The target is a HAD family hydrolase from Bacteroidota, possibly a single domain of the full protein. The site addressed here was a mostly helical surface, with exposed hydrophobic side chains bordered by serines and lysines.

Target sequence: MVISFDLDDLLIPGTKKFDTESQNLFQKITGVEKIRKGTIALFRELRERGHSIYIYTSSYRKQSSINFIFKSHGIPVDFAINRQIHNKELKERKNISSKLPSAFGIDLHIDDSDGVAIEGERFNFRIIIIKEDDCNWIKSILNKI

Starting binder, a helical miniprotein of 76 residues: SERERVSKEVKKLVRDMRANIKEERKNGEYTKAQLKQIINNLRDYIEDMSGEMTERDRELLEEVLEMLEEVRREAQ

The predicted pose of the binder on its target:
Amino acid sequence: MVISFDLDDLLIPGTKKFDTESQNLFQKITGVEKIRKGTIALFRELRERGHSIYIYTSSYRKQSSINFIFKSHGIPVDFAINRQIHNKELKERKNISSKLPSAFGIDLHIDDSDGVAIEGERFNFRIIIIKEDDCNWIKSILNKI
Amino acid sequence: SERERVSKEVKKLVRDMRANIKEERKNGEYTKAQLKQIINNLRDYIEDMSGEMTERDRELLEEVLEMLEEVRREAQ
Repeated sequence: MVISFDLDDLLIPGTKKFDTESQNLFQKITGVEKIRKGTIALFRELRERGHSIYIYTSSYRKQSSINFIFKSHGIPVDFAINRQIHNKELKERKNISSKLPSAFGIDLHIDDSDGVAIEGERFNFRIIIIKEDDCNWIKSILNKI
Repeated sequence: SERERVSKEVKKLVRDMRANIKEERKNGEYTKAQLKQIINNLRDYIEDMSGEMTERDRELLEEVLEMLEEVRREAQ
């Protein structure tokens, strides 16, 4: 499957907080953003199962910046969709939804936002919602795929 | 020994930083402000570990600092 993940407030702490992976010295010096504890194990398991991993964010973070975060943690992603790429692909439809995973060949999207879950029902894309206080979020995902 | 541990750590850091600088020259991922912060963090590390650092390891990190300053001067 092609599985996409939201970035901010799902994998990267923002207004929502959760435990993060430990940092190495390079990451400390460069200030690479911390990622949610368990992300490394999850991405490795998804890769081992033969899945593709995308990032799909509504932010304007550059693709190269997103790619760098995961590369520095040793878990590079296959593709990063930011708001610019979303807008370019959807054109005049760019505002019908905050995310439209089906337009990018995504089979499953993982997000923290209930608004995106409503969009999943409206536009018929498969979504799993993960909250910041879910200590078993990896198992929740792996049980549904 | 502690010097041996730090030397291994420094050599890994130098490798990672050189690769990062190579990517930055191609893609321009950092702002001037972010580059300034990275430079300050590296200077702090060098100062903090100076007592445990060989002269060669210090020279390697100073070379990385100079490369970072050059990149910062050219950044947007």

All structures and binding outcomes below were predicted by computation, and none came from an assay.

At the start, the binder's first two helices lay against target Leu25, Phe26, Ile29 and Thr30. The loop joining those helices reached a second patch, around target Ser64, Ser65 and Phe68. Substitutions always refer to the binder, and each design was made from, and compared with, the best design so far.

## Design 1: the connecting loop

Glu29Ile replaced a loop glutamate that hydrogen-bonded to target Ser64 and Ser65. The substitution was predicted to be advantageous and was kept. The isoleucine rested against target Ser64 and Phe68, while its backbone hydrogen-bonded to Ser65. Covering the aromatic ring was probably worth more than the glutamate's side-chain hydrogen bonds, for which water competes at a protein surface.

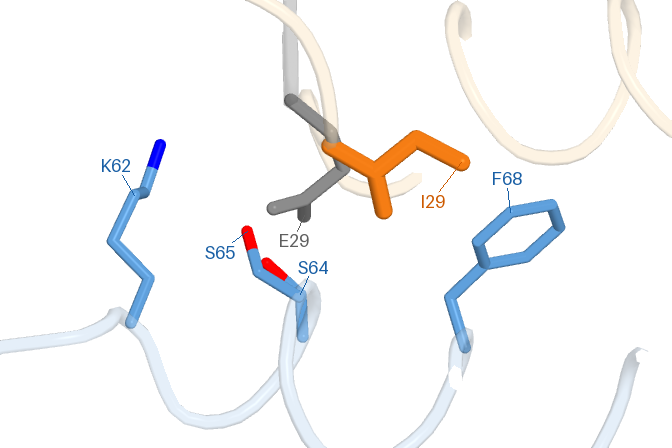
Glu29Ile beside target Lys62, Ser64, Ser65 and Phe68, with the old side chain gray, the new one orange and the target's residues blue. Dashes in these pictures mark polar contacts in a single prediction; the text counts only contacts that most of the models share.

## Design 2: first helix and loop

Asp16Gln + Asn27Glu + Ile29Thr changed an aspartate lying on target Phe26, an asparagine grazing target Lys62 and Ser64, and the new isoleucine. By the model, this design was less likely to bind, and it was dropped. Gln16 stayed on Phe26, Glu27 had no steady partner, and Thr29 touched Phe68 but neither serine. The loosened loop was a plausible cause, though it was not tested separately.

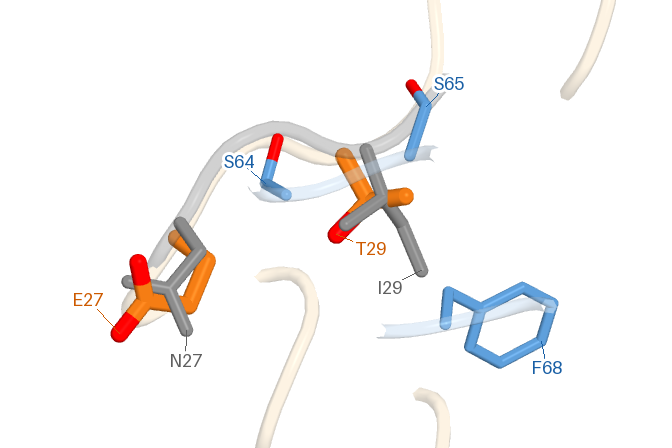
Ile29Thr and Asn27Glu near target Ser64, Ser65 and Phe68.

## Design 3: position 16

Asp16Gln alone removed the charge from the residue on target Phe26. It was predicted to be tolerated, with no clear gain, and was not adopted. Glutamine made the same contact, which suggested that the loss in design 2 involved the other substitutions.

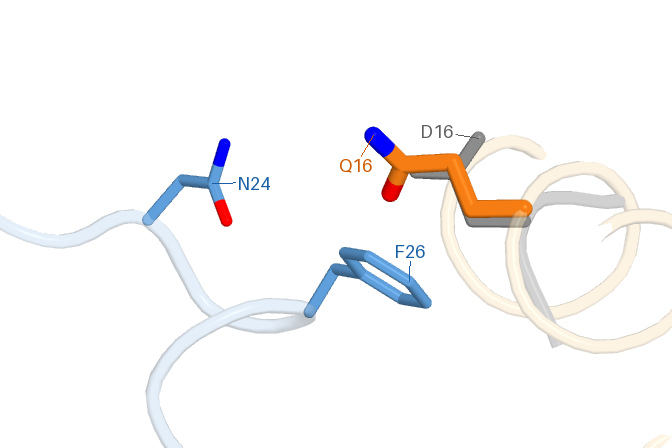
Asp16Gln with target Asn24 and Phe26.

## Design 4: positions 13, 27 and 38

In Leu13Ile + Asn27Met + Ile38Leu, the old leucine lay against target Leu25, Phe26 and Ile29, the asparagine brushed Lys62 and Ser64, and the isoleucine met Thr30. The combination was computed to be highly unfavorable and was discarded. No reliable bound arrangement emerged, so contacts could not explain the loss. Leucine and isoleucine differ only in branching, so side-chain shape may have mattered, although the methionine could also have contributed.

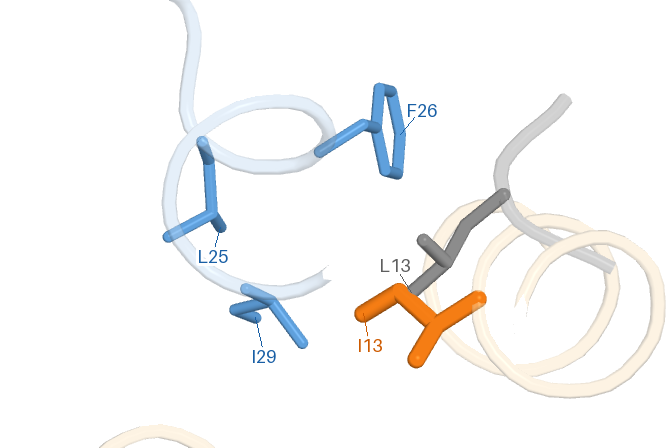
Leu13Ile with target Leu25, Phe26 and Ile29.

## Design 5: the second helix

Ile38Val + Asn41Val + Leu42Ala altered one residue touching target Thr30 and two touching target Ile29, whose backbone also hydrogen-bonded to the asparagine. The result was expected to be a far weaker binder and was set aside. The model could not place it on the target with confidence. Shorter hydrophobic side chains and the loss of the amide probably left this helix with little hold.

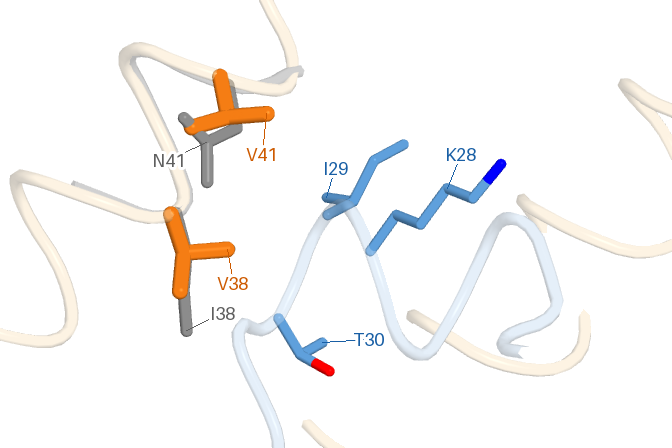
Ile38Val and Asn41Val, laid onto the earlier design's pose, with target Lys28, Ile29 and Thr30.

## Design 6: positions 16, 19 and 30

Asp16Gln + Ala19Glu + Tyr30Phe changed the aspartate on target Phe26, an alanine without steady contact, and a loop tyrosine on target Phe68. The set was computed to be favorable and became the best design so far. Gln16 and Phe30 kept their predecessors' partners, and Glu19 found none. Elsewhere, binder Glu9, Met17 and Glu23 lost contact with target Leu25, Thr30 and Lys71, respectively. The contacts therefore did not explain the gain.

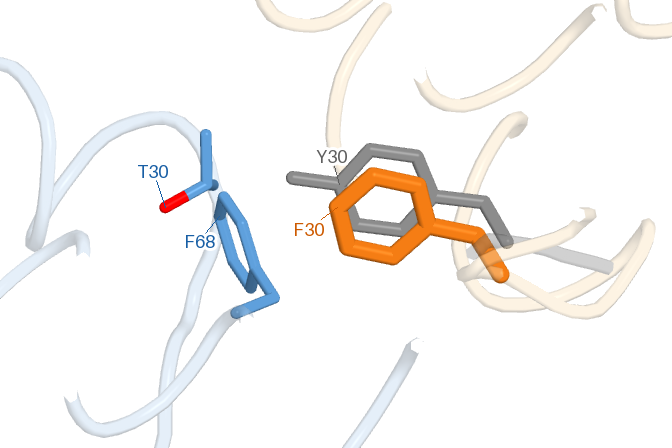
Tyr30Phe beside target Thr30 and Phe68.

## Design 7: positions 20, 27 and 30

Before Asn20Met + Asn27Asp + Phe30Leu, binder Asn20 touched target Phe26 and Phe68, Asn27 skimmed Ser64, and Phe30 lay on Phe68. A weaker binder was expected from these substitutions, and none was retained. Met20 additionally reached target Thr30, and Asp27 rested on Ser64. The binder gained backbone hydrogen bonds to target Lys62 and a salt bridge from Glu19 to target Lys71. However, Leu30 left Phe68, and binder Gly28 lost its backbone bond to Ser64. These losses in the loop may have outweighed the additions.

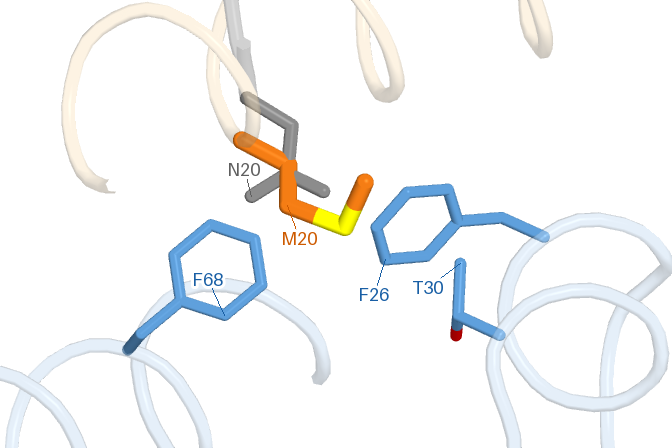
Asn20Met with target Phe26, Thr30 and Phe68.

## Design 8: loop and second helix

Ile29Ala + Ile38Thr + Tyr45Gln replaced side chains that covered, in turn, target Phe68, Thr30, and the pair Leu25 and Ile29. The change was predicted to be severely damaging and was rejected. Ala29 held the target serines but no longer reached Phe68, while Thr38 and Gln45 stayed on the hydrophobic patch. Smaller or more polar groups presumably buried that surface less effectively, even where contact persisted.

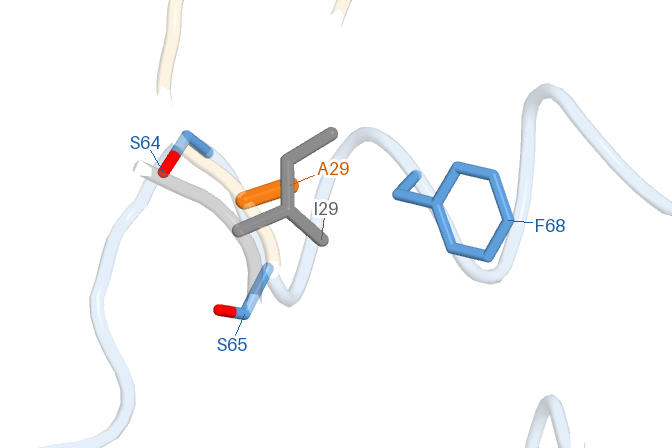
Ile29Ala near target Ser64, Ser65 and Phe68.

## Design 9: positions 13, 17 and 45

Leu13Phe + Met17Phe + Tyr45Arg changed the leucine on target Leu25, Phe26 and Ile29, a methionine on Phe26, and the tyrosine on Leu25 and Ile29. The model judged this design much less likely to bind, and it was not kept. Phe13 retained the leucine's partners, but Phe17 hardly reached Phe26, and Arg45 lost target Ile29. The loop's backbone bonds to both target serines also disappeared, as might happen if bulkier rings kept the binder from seating closely.

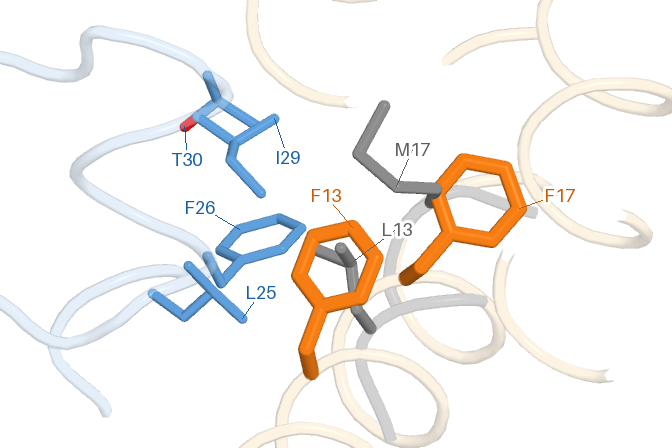
Leu13Phe and Met17Phe with target Leu25, Phe26, Ile29 and Thr30.

## Design 10: position 13

Leu13Gln put a polar side chain of similar size where leucine had met target Leu25, Phe26 and Ile29. This single substitution was computed to be strongly unfavorable, so leucine stayed. No dependable complex was predicted. The likely reason was that an amide buried among these side chains would give up water without finding new hydrogen-bond partners.

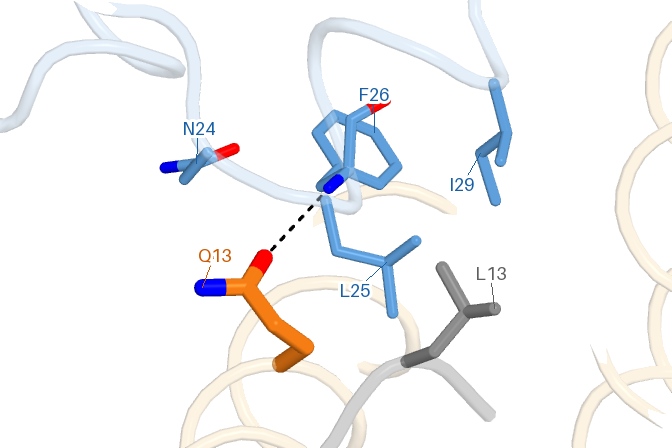
Leu13Gln with target Asn24, Leu25, Phe26 and Ile29.

## Design 11: position 20

Asn20Ala trimmed the residue touching target Phe26 and Phe68. Predicted binding was essentially unchanged, and the best design so far stood. Alanine touched only Phe26, while binder Met17 regained target Thr30. The amide thus appeared dispensable.

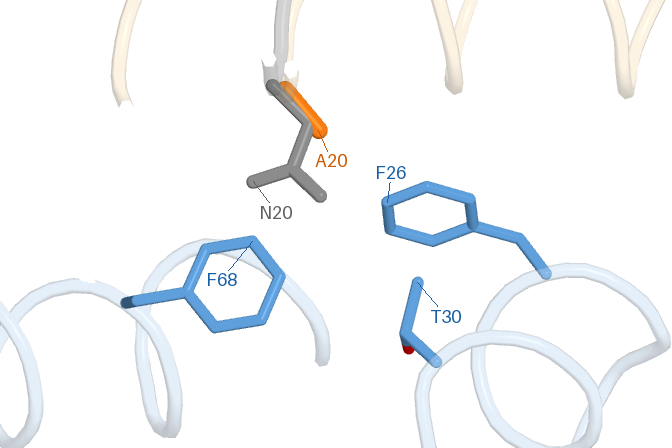
Asn20Ala beside target Phe26, Thr30 and Phe68.

## Design 12: along the first helix

Asn20Ala + Glu23Asp + Asn27Glu combined that trimming with changes to a glutamate lacking steady contact and the asparagine at the edge of target Ser64. This design was expected to be a stronger binder, and all three substitutions were carried forward. Ala20 lay on target Phe26 and Glu27 on Ser64. Binder Asp23 and Glu19 both formed salt bridges with target Lys71, and binder Gly28 added a backbone bond to Lys62. Since Asn20Ala alone had been neutral, the gain probably involved the acidic substitutions. Similar polar contacts had appeared in design 7, but here the loop kept its existing hold.

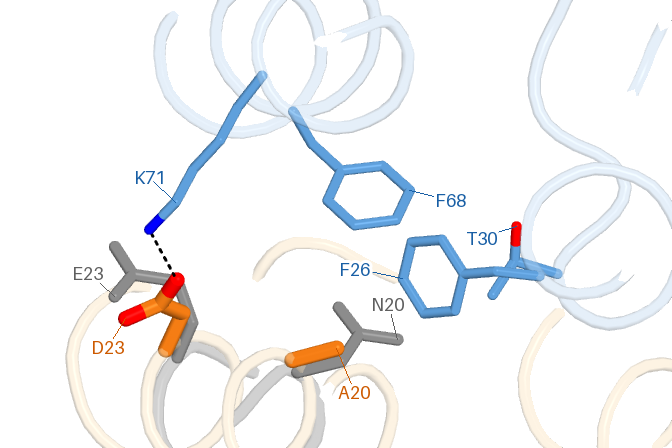
Asn20Ala and Glu23Asp with target Phe26, Thr30, Phe68 and Lys71.

## Design 13: the third helix

Glu66Val changed a residue with no lasting target contact. The design was about as likely to bind as before, by the model, and was not taken up. Valine found no partner either, consistent with a position outside the interface.

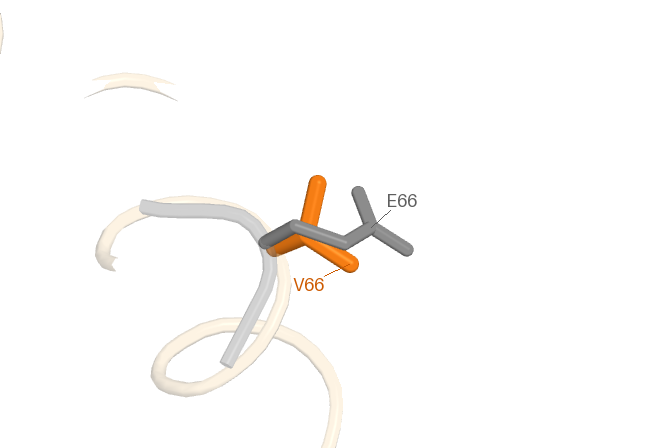
Glu66Val, with no target residue close enough to be drawn.

## Design 14: positions 38, 41 and 42

Ile38Val + Asn41Val + Leu42Val replaced the isoleucine on target Thr30, the asparagine bonded to the backbone of target Ile29, and a leucine just reaching that same residue. Together they were predicted to be very damaging and were abandoned. Val38 and Val42 made only glancing contacts, Val41 touched target Ile29 without the hydrogen bond, and binder Tyr45 lost that residue. As in design 5, reach and hydrogen bonding seemed to matter, and valine's poor helix propensity may have added to the cost.

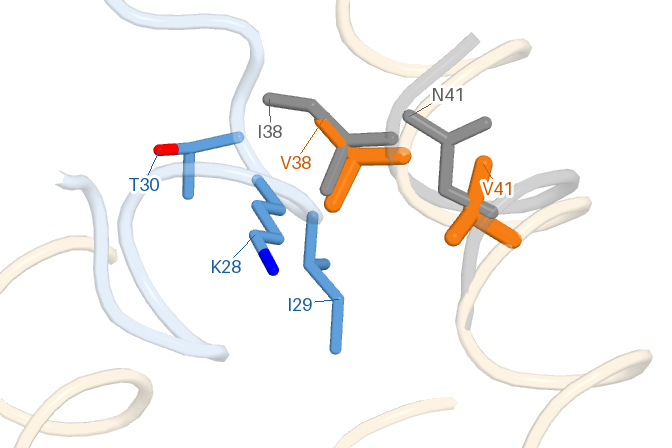
Asn41Val and Ile38Val near target Lys28, Ile29 and Thr30.

## Design 15: positions 13, 29 and 41

Leu13Trp + Ile29Ser + Asn41Ile altered the leucine on the hydrophobic patch, the loop residue on target Ser64, Ser65 and Phe68, and the asparagine bonded to target Ile29. Binding became far less likely, by the model, and the design was dropped. With no trustworthy placement to inspect, crowding by tryptophan, lost loop packing and the missing amide all remained possible causes.

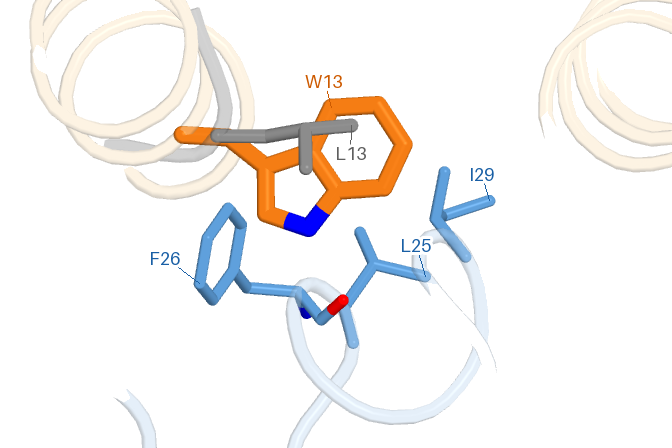
Leu13Trp, laid onto the earlier design's pose, with target Leu25, Phe26 and Ile29.

## Design 16: positions 9, 16 and 41

Glu9Leu + Gln16Trp + Asn41Trp placed hydrophobic groups where polar residues had touched target Leu25, Phe26 and Ile29, respectively. The design was expected to be a much weaker binder and was not retained. Leu9 scarcely met target Leu25, Trp16 covered Phe26 and Thr30, and Trp41 touched Ile29 without a hydrogen bond. The binder shifted, gaining some contacts but pulling its Leu13 off target Leu25 and Ile29, and its Met17 off Phe26. The large rings may have displaced packing that they could not replace.

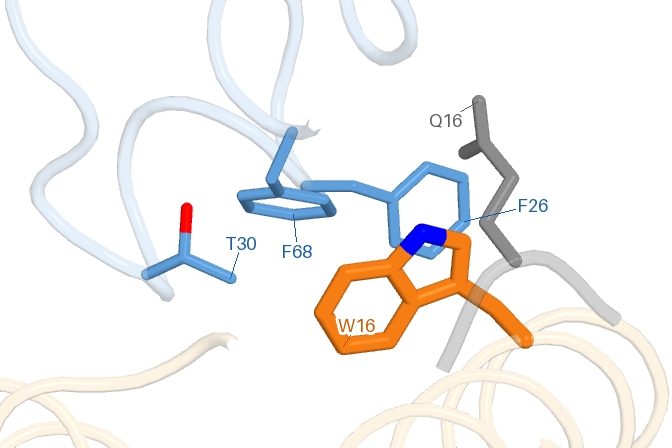
Gln16Trp with target Phe26, Thr30 and Phe68.

## The resulting binder

Design 12 was the best overall, with a confidently modelled interface, and was expected to be a far stronger binder than the starting design. It carried Asp16Gln + Ala19Glu + Asn20Ala + Glu23Asp + Asn27Glu + Glu29Ile + Tyr30Phe.

Final sequence: SERERVSKEVKKLVRQMREAIKDERKEGIFTKAQLKQIINNLRDYIEDMSGEMTERDRELLEEVLEMLEEVRREAQ

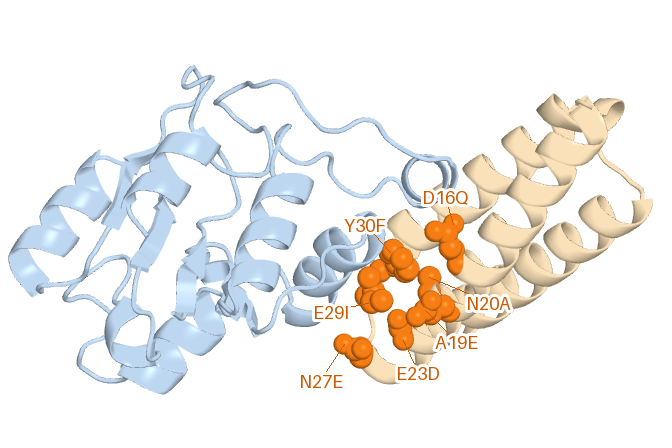
The whole final complex, with the target pale blue, the binder pale orange and the side chains that differ from the start as orange spheres.

The predictions favored closely fitted hydrophobic cover for target Leu25, Phe26, Ile29 and Thr30. Binder Leu13 was central, supported by Met17, Ile38 and Tyr45, with the Asn41 amide bonding to the target backbone. In the binder's loop, they favored isoleucine at 29 and an aromatic ring at 30 against target Phe68, along with backbone hydrogen bonds to Lys62, Ser64 and Ser65. Acidic residues at binder positions 19 and 23 complemented target Lys71, while positions 16, 20 and 66 each tolerated a substitution.

The clearest thing to avoid, by these predictions, was a polar residue at position 13. Shortening the second helix's contact residues, loosening the loop and crowding the hydrophobic patch with larger rings were also disfavored, although those lessons rested on substitutions made in combination.